The binder covers a helical face of its target, a SMODS and SLOG-associating 2TM effector domain-containing protein from Cyanophyceae. Much of this surface is leucine, isoleucine, alanine and threonine, with charged residues and glutamines toward one end. Against it lies a 63-residue minibinder with two helices.

Target: MPERNELREAQEALQKELGLCADRFTHECKLNQRWDLGLTAAAIVFTLLTAVTGTLEDGSLLPGKYQKILTGVFGAISVAIQSAVTKFPVQERARSYRRLRNEMYILQQDLQGLDEAKAGEDLKTIRSQYTKMLRDEVEMP

Starting binder: SKIKKKVIAILLISIGIISYFIEKKLKKLKKEKGGNPEDIEFLESQKNLLKSQLKRVKEMAND

A model of the two together, with the target as the first chain:
């Protein structure tokens, strides 16, 4: 039956599309998590350097003028990094991509469990939900 | 991942150590007559920065 073959092909194409999108959301989630961890760790390292150079006696590591200059530089770098991670919400973006990925997995399960009698209507519903998730990604901060 | 958990643990320990030394130095400076107010303000700003860093690292641990 041509209709059944066309429906099965549409279902298989959607299943593949959902899988590729879930993989992309996983990659974006991991990318944002890596930036969050990396920048936060860097800020903490510069805070450590600031605290060490700022609490030691002048001239302990370097001549007094250079030790104060280093403390100021390390402090400024640490503040700049911390400001950057606050203004670019990589942590919230990672959570949103994880949520979207999980919703994509649910759609894949819904697609696998389609009732043959309602398959055409259910496919339309699943594609509508998929399109909504793509819109939600675009509207993410 | 096991590597992410180890890095987070190291960051939490580092924040704790840095906070301890900053608080100790702050208490000493506040007790001294003639303590430099610019040094106190500097250390207070670093303490606030560490509080923000701690909150962020705790959120990573819950992710």
């Amino acid at each position: 039956m041509p209709e059944r073959n066309e429906l099965r092909e549409a279902q298989e194409a959607l299943q593949k599309e959902l899988g590729l999108c879930a993989d992309r959301f996983t990659h974006e989630c991991k990318l944002n998590q890596r930036w969050d961890l990396g920048l936060t760790a860097a800020a903490i390292v510069f805070t450590l350097l600031t605290a060490v150079t700022g609490t030691l006696e002048d001239g302990s590591l370097l001549p007094g003028k250079y030790q104060k200059i280093l403390t100021g530089v390390f402090g400024a770098i640490s503040v700049a990094i911390q400001s950057a991670v606050t203004k670019f919400p990589v942590q919230e973006r990672a959570r949103s991509y994880r949520r979207l990925r999980n919703e994509m997995y649910i759609l894949q399960q819904d697609l696998q469990g389609l009732d043959e009698a309602k398959a055409g209507e259910d496919l339309k519903t699943i594609r509508s939900q998929y399109t909504k998730m793509l819109r939600d990604e675009v509207e993410m901060p | 991942s096991k590597i992410k958990k180890k890095v987070i643990a190291i960051l939490l320990i580092s924040i704790g150590i840095i906070s301890y030394f900053i608080e100790k130095k702050l208490k000493k400076l506040k007790k001294e007559k003639g303590g430099n107010p610019e040094d106190i303000e500097f250390l207070e700003s670093q303490k606030n920065l560490l509080k923000s860093q701690l909150k962020r690292v705790k959120e990573m641990a819950n992710d």

All the structures and binding effects here are inferred by computation, not observed. Each mutant is made from the best design so far, the baseline, and compared with it.

If Arg56Gln + Met60Gln went into the binder, would the complex be more or less stable?

Prediction: Much less stable. In the baseline's second helix, Arg56 forms a salt bridge with target Asp36, while Met60 rests on target Asp36, Leu37 and Thr40. The mutant cannot be placed reliably on the target. Losing a charge and a nonpolar surface together is a plausible cause.

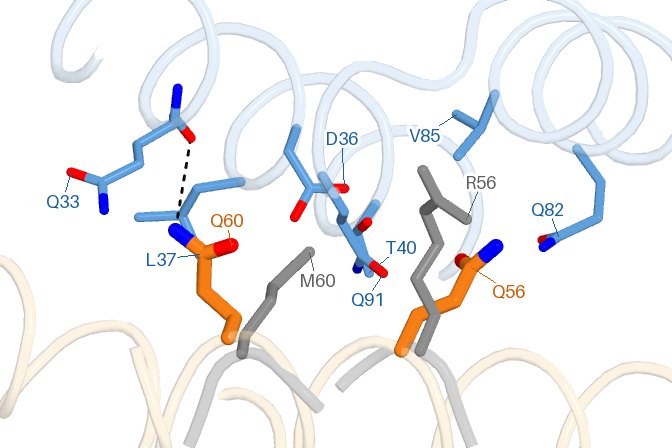
Arg56Gln + Met60Gln near target Asp36, Leu37 and Thr40, with old side chains gray, new ones orange and target residues blue. These views use one predicted model apiece and draw its polar contacts as dashes; the discussion ignores those that don't recur across predictions.

Would Leu11Ile + Arg56Phe be expected to raise or lower binding?

Prediction: Lower it sharply. Leu11, in the binder's first helix, sits against target Ala41 and Ile44. Isoleucine branches closer to the backbone and may fit differently, while phenylalanine cannot pair with target Asp36. No dependable model of the complex emerges to check either idea.

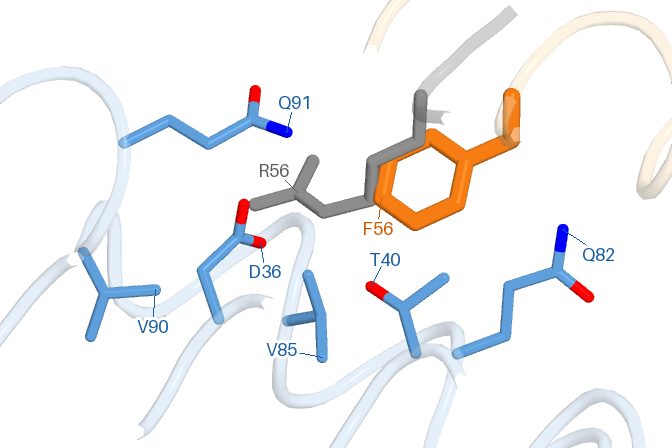
Arg56Phe with target Asp36, Val85 and Gln91.

How does the Gln53Phe + Glu59Gly mutant bind compared with the baseline?

Prediction: Far more weakly. The binder's Gln53 touches target Ile44 and hydrogen-bonds to target Thr47; its Glu59 only grazes target Gln91. Phenylalanine cannot make that bond, and glycine tends to loosen helices. Either could matter, but the mutant's position is too uncertain to tell.

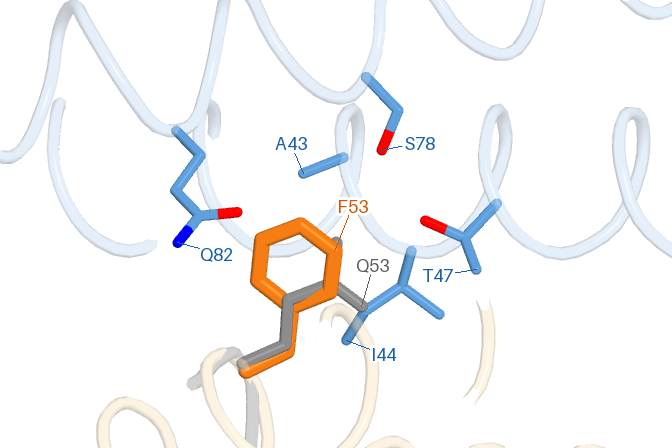
Gln53Phe with target Ile44, Thr47 and Gln82.

Suppose we can afford only mutants that improve binding. Does Leu49Tyr + Asp63Trp qualify?

Prediction: It doesn't; binding falls steeply. The binder's Leu49 lies against target Ser78 and Gln82, and its terminal Asp63 forms a salt bridge with target Arg95. Both become bulky aromatics, removing that charge pair, and no trustworthy bound arrangement is found.

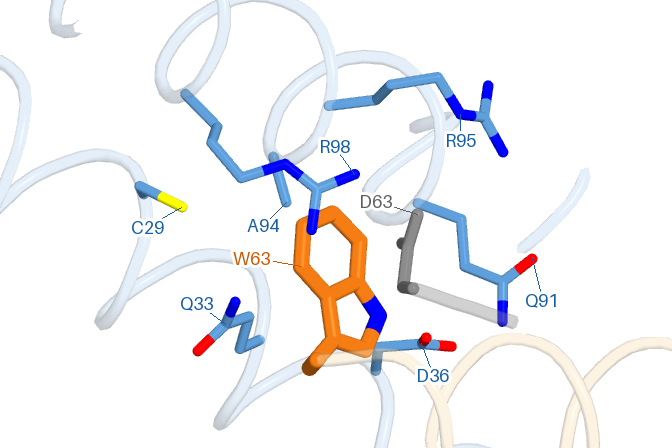
Asp63Trp with target Gln91, Arg95 and Arg98.

Is Val7Ile + Ser14Ala likely to strengthen binding?

Prediction: Yes, likely. In the binder's first helix, Ile7 keeps valine's contact with target Leu37 and offers more nonpolar surface. Ala14 gives up serine's faint touch on target Ile44, but alanine favors helices. The contacts change too little to explain the gain. Both substitutions enter the baseline.

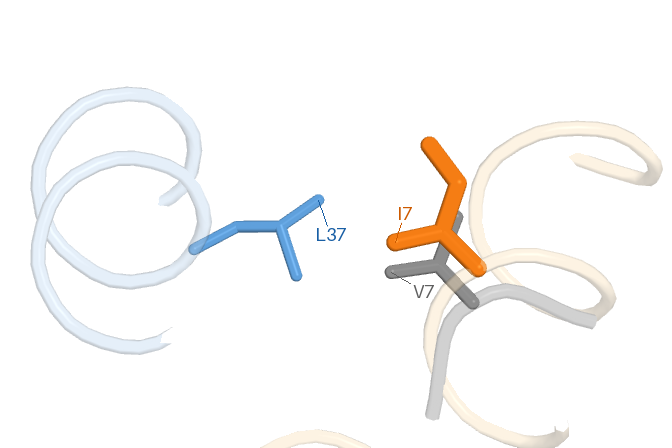
Val7Ile beside target Leu37.

How would Asp39Met + Leu49Arg change the binder's engagement with the target?

Prediction: It strengthens engagement. The binder's Asp39 has no lasting contact, whereas Met39 reaches target Thr55, whose methyl group suits a nonpolar partner. At position 49, leucine's contact with target Gln82 gives way to arginine's with target Thr47. The binder's Phe42 also gains target Ala51, and its Gln53 bonds to the backbone of target Ala43. This broader coverage may be the reason, and both substitutions are carried forward.

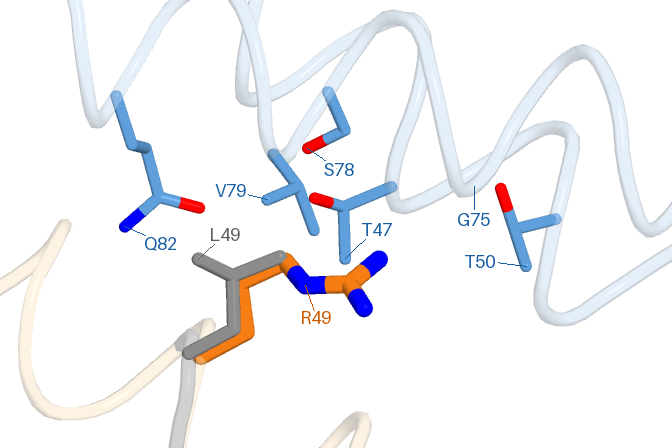
Leu49Arg with target Thr47, Ser78 and Gln82.

With Gln53Gly + Arg56His in the binder, would the complex be more or less stable?

Prediction: Less stable. Gly53 loses glutamine's contact with target Ile44 and its hydrogen bonds to target Ala43, Thr47 and Gln82. His56 still reaches target Asp36, through a hydrogen bond in place of the salt bridge. The emptied site at binder position 53 is a likely contributor.

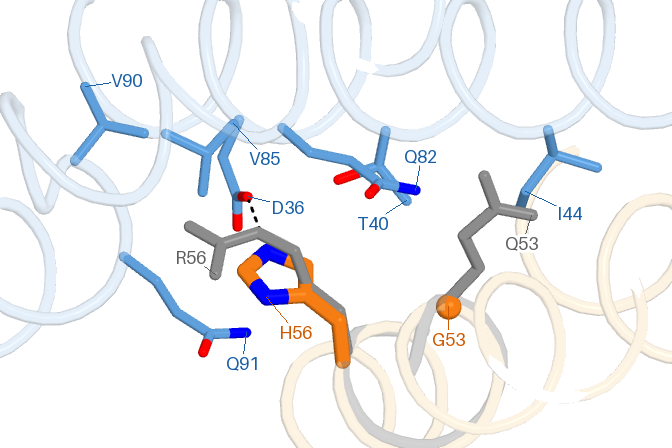
Gln53Gly + Arg56His with target Asp36, Thr40, Ile44 and Gln82.

Should we expect Ile18Gln + Arg49Trp to raise or lower binding?

Prediction: Lower it, by a lot. Gln18 stays on target Leu48 and bonds to the backbone of target Ile44. Trp49 spreads beyond target Thr47 to Ala43, Ile44 and Gln82. Yet the binder's Met39 loses target Thr55, and its Phe42 loses target Ala51 and Gly54. The ring may shift the second helix, and a polar amide may suit the leucine poorly.

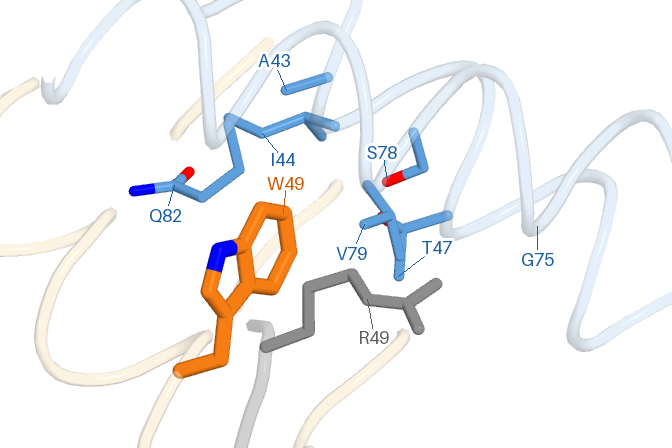
Arg49Trp with target Ala43, Ile44, Thr47 and Gln82.

Compared with the baseline, how does the Ile7Leu + Glu59Asp mutant bind?

Prediction: About as tightly. Leu7 covers target Leu37 as isoleucine does. Asp59 trades glutamate's contact with target Gln91 for a salt bridge with target Arg95. That brings no evident net gain, perhaps because water competes for exposed charges. The baseline stays.

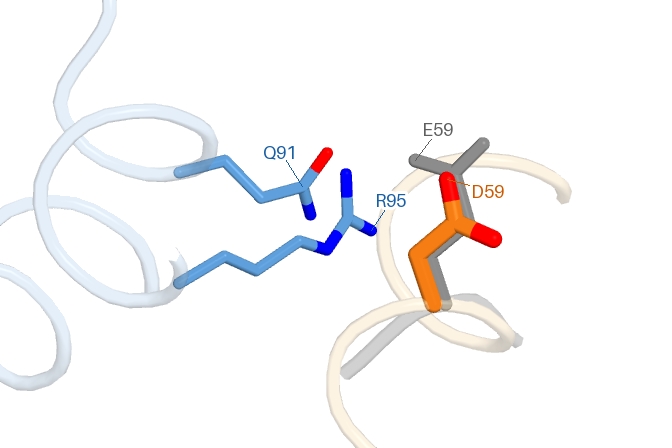
Glu59Asp with target Gln91 and Arg95.

If only improved binding earns a place, does Arg56Phe + Met60Lys qualify?

Prediction: No; binding goes down. Phe56 touches target Gln82, abandoning arginine's contacts with target Asp36, Val85 and Gln91. Lys60 takes over the salt bridge to target Asp36 but loses methionine's contact with target Leu37. Moving the charge apparently does not make up for the lost packing.

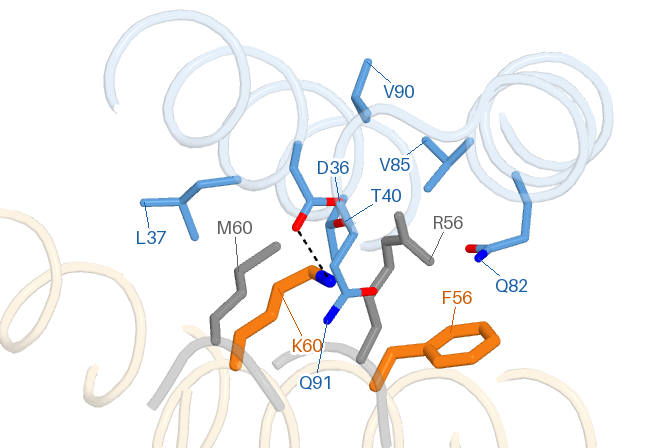
Arg56Phe + Met60Lys with target Asp36, Leu37, Thr40 and Gln82.

Is binding likely to be stronger with Lys4Arg + Ile18Phe?

Prediction: Yes, probably. The binder's Lys4 only brushes target Gln33 and Leu37; Arg4 settles against both and hydrogen-bonds to the Gln33 backbone. Phe18 extends isoleucine's contact with target Leu48 to Val52, a good chemical match for a nonpolar ring. The binder's Leu43, Gln46 and Leu50 also gain target Thr55, Ala51 and Leu48, respectively. Either substitution may be responsible, and both join the baseline.

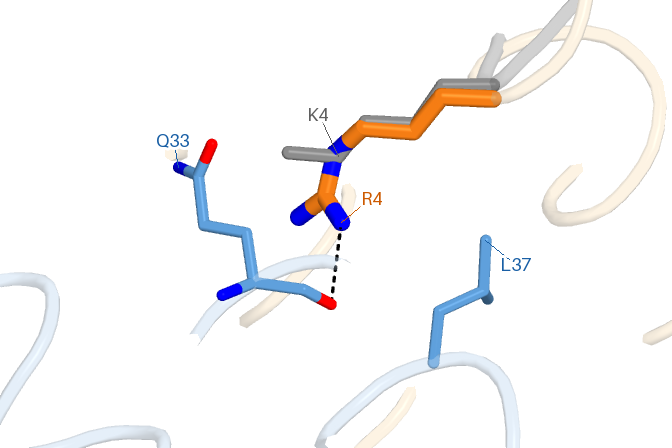
Lys4Arg with target Gln33 and Leu37.

What would Gln53Trp + Arg56Tyr do to engagement with the target?

Prediction: Leave it about unchanged. Trp53 gives up glutamine's hydrogen bonds but lies across target Thr40, Ala43, Ile44 and Gln82. Tyr56 replaces the salt bridge to target Asp36 with a hydrogen bond, still touching target Thr40, Val85 and Gln91. Broad packing and a hydroxyl seem able to stand in for the original interactions. The baseline is kept.

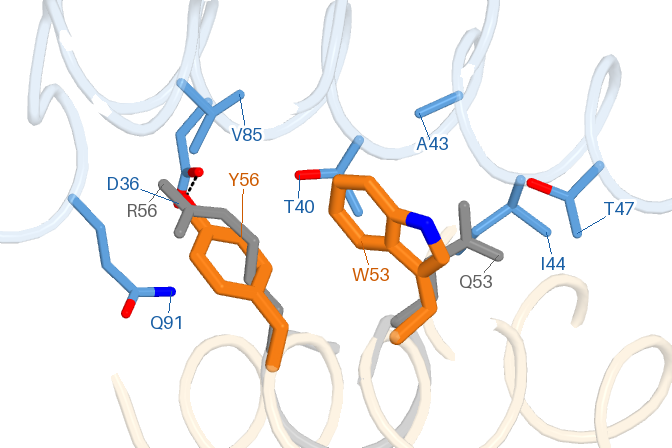
Gln53Trp + Arg56Tyr with target Asp36, Thr40, Ala43 and Ile44.

Would Arg4Lys + Asp63Glu make the complex more or less stable?

Prediction: Less stable. Lys4 keeps target Leu37 but loses arginine's hold on target Gln33. Glu63 loses aspartate's salt bridge with target Arg95 and sits near target Asp36, where like charges should repel. Both substitutions preserve charge, so shape and reach appear to matter.

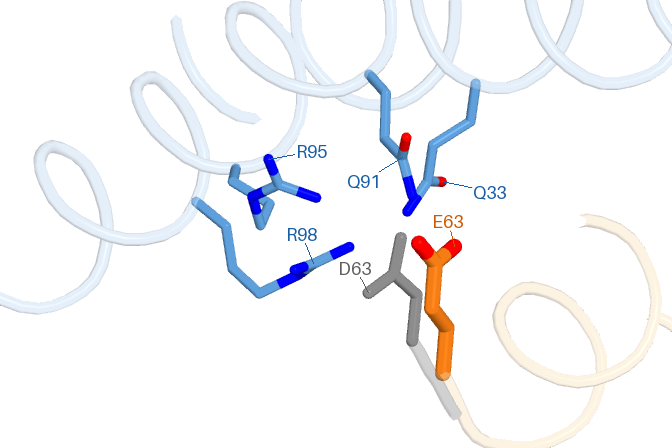
Asp63Glu with target Gln33, Gln91 and Arg95.

Would you expect Phe18Asn + Asp63Glu to raise or lower binding?

Prediction: Lower it, most likely. The smaller, polar Asn18 retains target Leu48 but not Val52. Glu63 hydrogen-bonds to target Gln91, yet again gives up target Arg95 and approaches target Asp36. The repetition casts suspicion on the longer acid, though it is never changed alone.

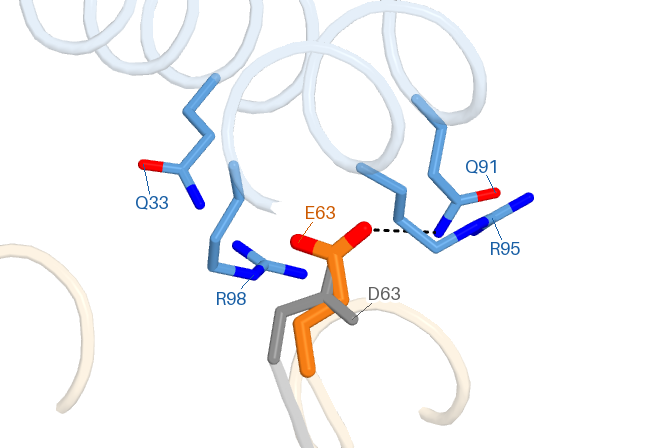
Asp63Glu beside target Gln91, Arg95 and Arg98.

How does the Leu11Ile + Gln53Lys mutant bind relative to the baseline?

Prediction: Much more weakly. Where leucine sits firmly on target Ala41 and Ile44, Ile11 only skims them. Lys53 touches target Ala43 and Ile44 but loses glutamine's hydrogen bonds, with neither tryptophan's breadth nor an acidic partner to compensate. Both changes plausibly loosen the fit around target Ile44.

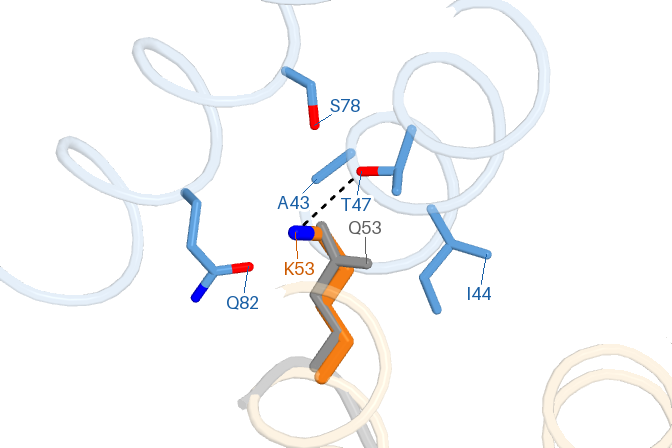
Gln53Lys with target Ala43, Ile44, Thr47 and Gln82.

On a budget that covers only better binding, does Phe18Ala + Met60Leu qualify?

Prediction: It doesn't; binding drops. Ala18 keeps target Leu48 and loses Val52, while Leu60 keeps target Leu37 and Thr40 and loses Asp36. The binder's Ile17, Phe21 and Ile22 pick up contacts, but its Arg4 and Met39 lose theirs. The shorter side chains may let the binder settle differently.

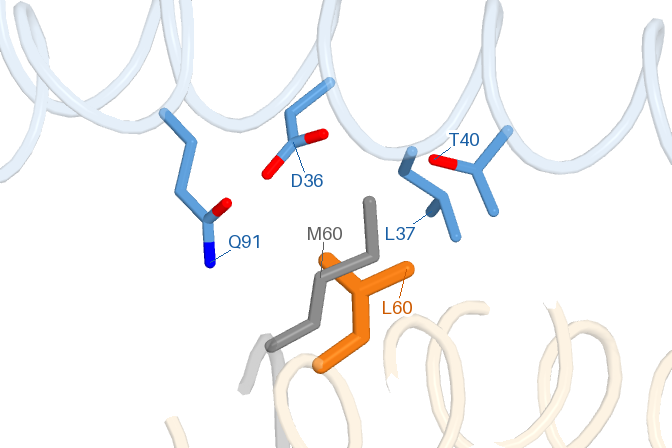
Met60Leu with target Asp36, Leu37 and Thr40.

Is Arg49Leu + Val57Tyr likely to strengthen binding?

Prediction: No, it probably weakens it greatly. In this baseline, Arg49 lightly touches target Thr47, Thr50, Gly75 and Val79, and Val57 just reaches target Thr40 and Ile44. The mutant has no reliably modelled placement. Since the starting binder accommodates Leu49, crowding by Tyr57 is a reasonable but unproven suspect.

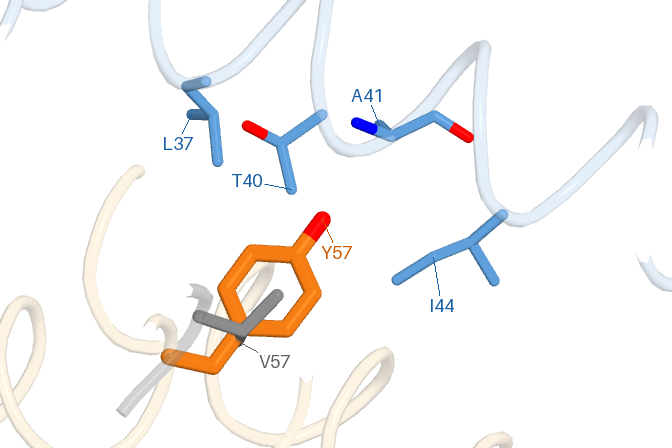
Val57Tyr with target Leu37, Thr40, Ala41 and Ile44.

The best design overall carries Lys4Arg + Val7Ile + Ser14Ala + Ile18Phe + Asp39Met + Leu49Arg. It is predicted to bind far better than the starting binder, with a confidently modelled interface.

Final binder: SKIRKKIIAILLIAIGIFSYFIEKKLKKLKKEKGGNPEMIEFLESQKNRLKSQLKRVKEMAND

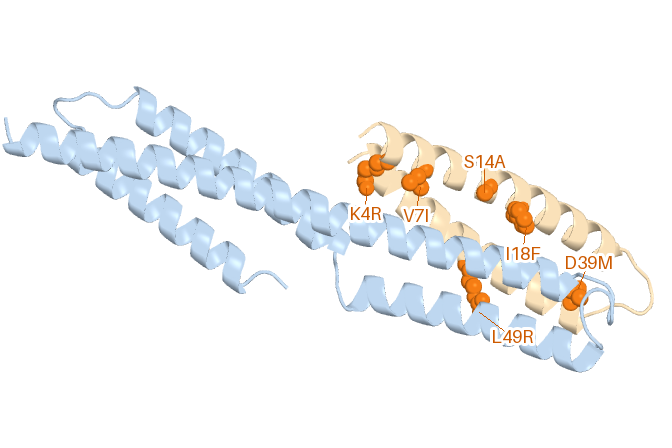
The whole final complex, with the target pale blue, the binder pale orange and side chains that differ from the start as orange spheres.

What, then, does this target want? Substitutions came in pairs, so preferences at single positions remain inferences. Along the binder's first helix, the predictions favor nonpolar coverage: isoleucine or leucine at 7 for target Leu37, Leu11 and Ile15 around target Ile44, and phenylalanine at 18 for target Leu48 and Val52. Arg4 adds a bond to the backbone of target Gln33.

On the second helix, they favor the binder's Met39, Phe42, Leu43, Gln46 and Leu50 over the target stretch from Thr47 to Thr55, with arginine at 49. Binder position 53 suits a side chain that fills the site by target Ile44, and 56 one that bonds to target Asp36 while covering Val85 and Gln91. Glutamine with arginine serves, and tryptophan with tyrosine does about as well. The binder's Met60 spans target Asp36, Leu37 and Thr40, and its short Asp63 pairs with target Arg95.

The predictions argue against isoleucine at binder position 11, small or polar residues at 18, large aromatics at 49 or 57, glycine, lysine or phenylalanine at 53, glutamine, histidine or phenylalanine at 56, and replacing Met60 or Asp63.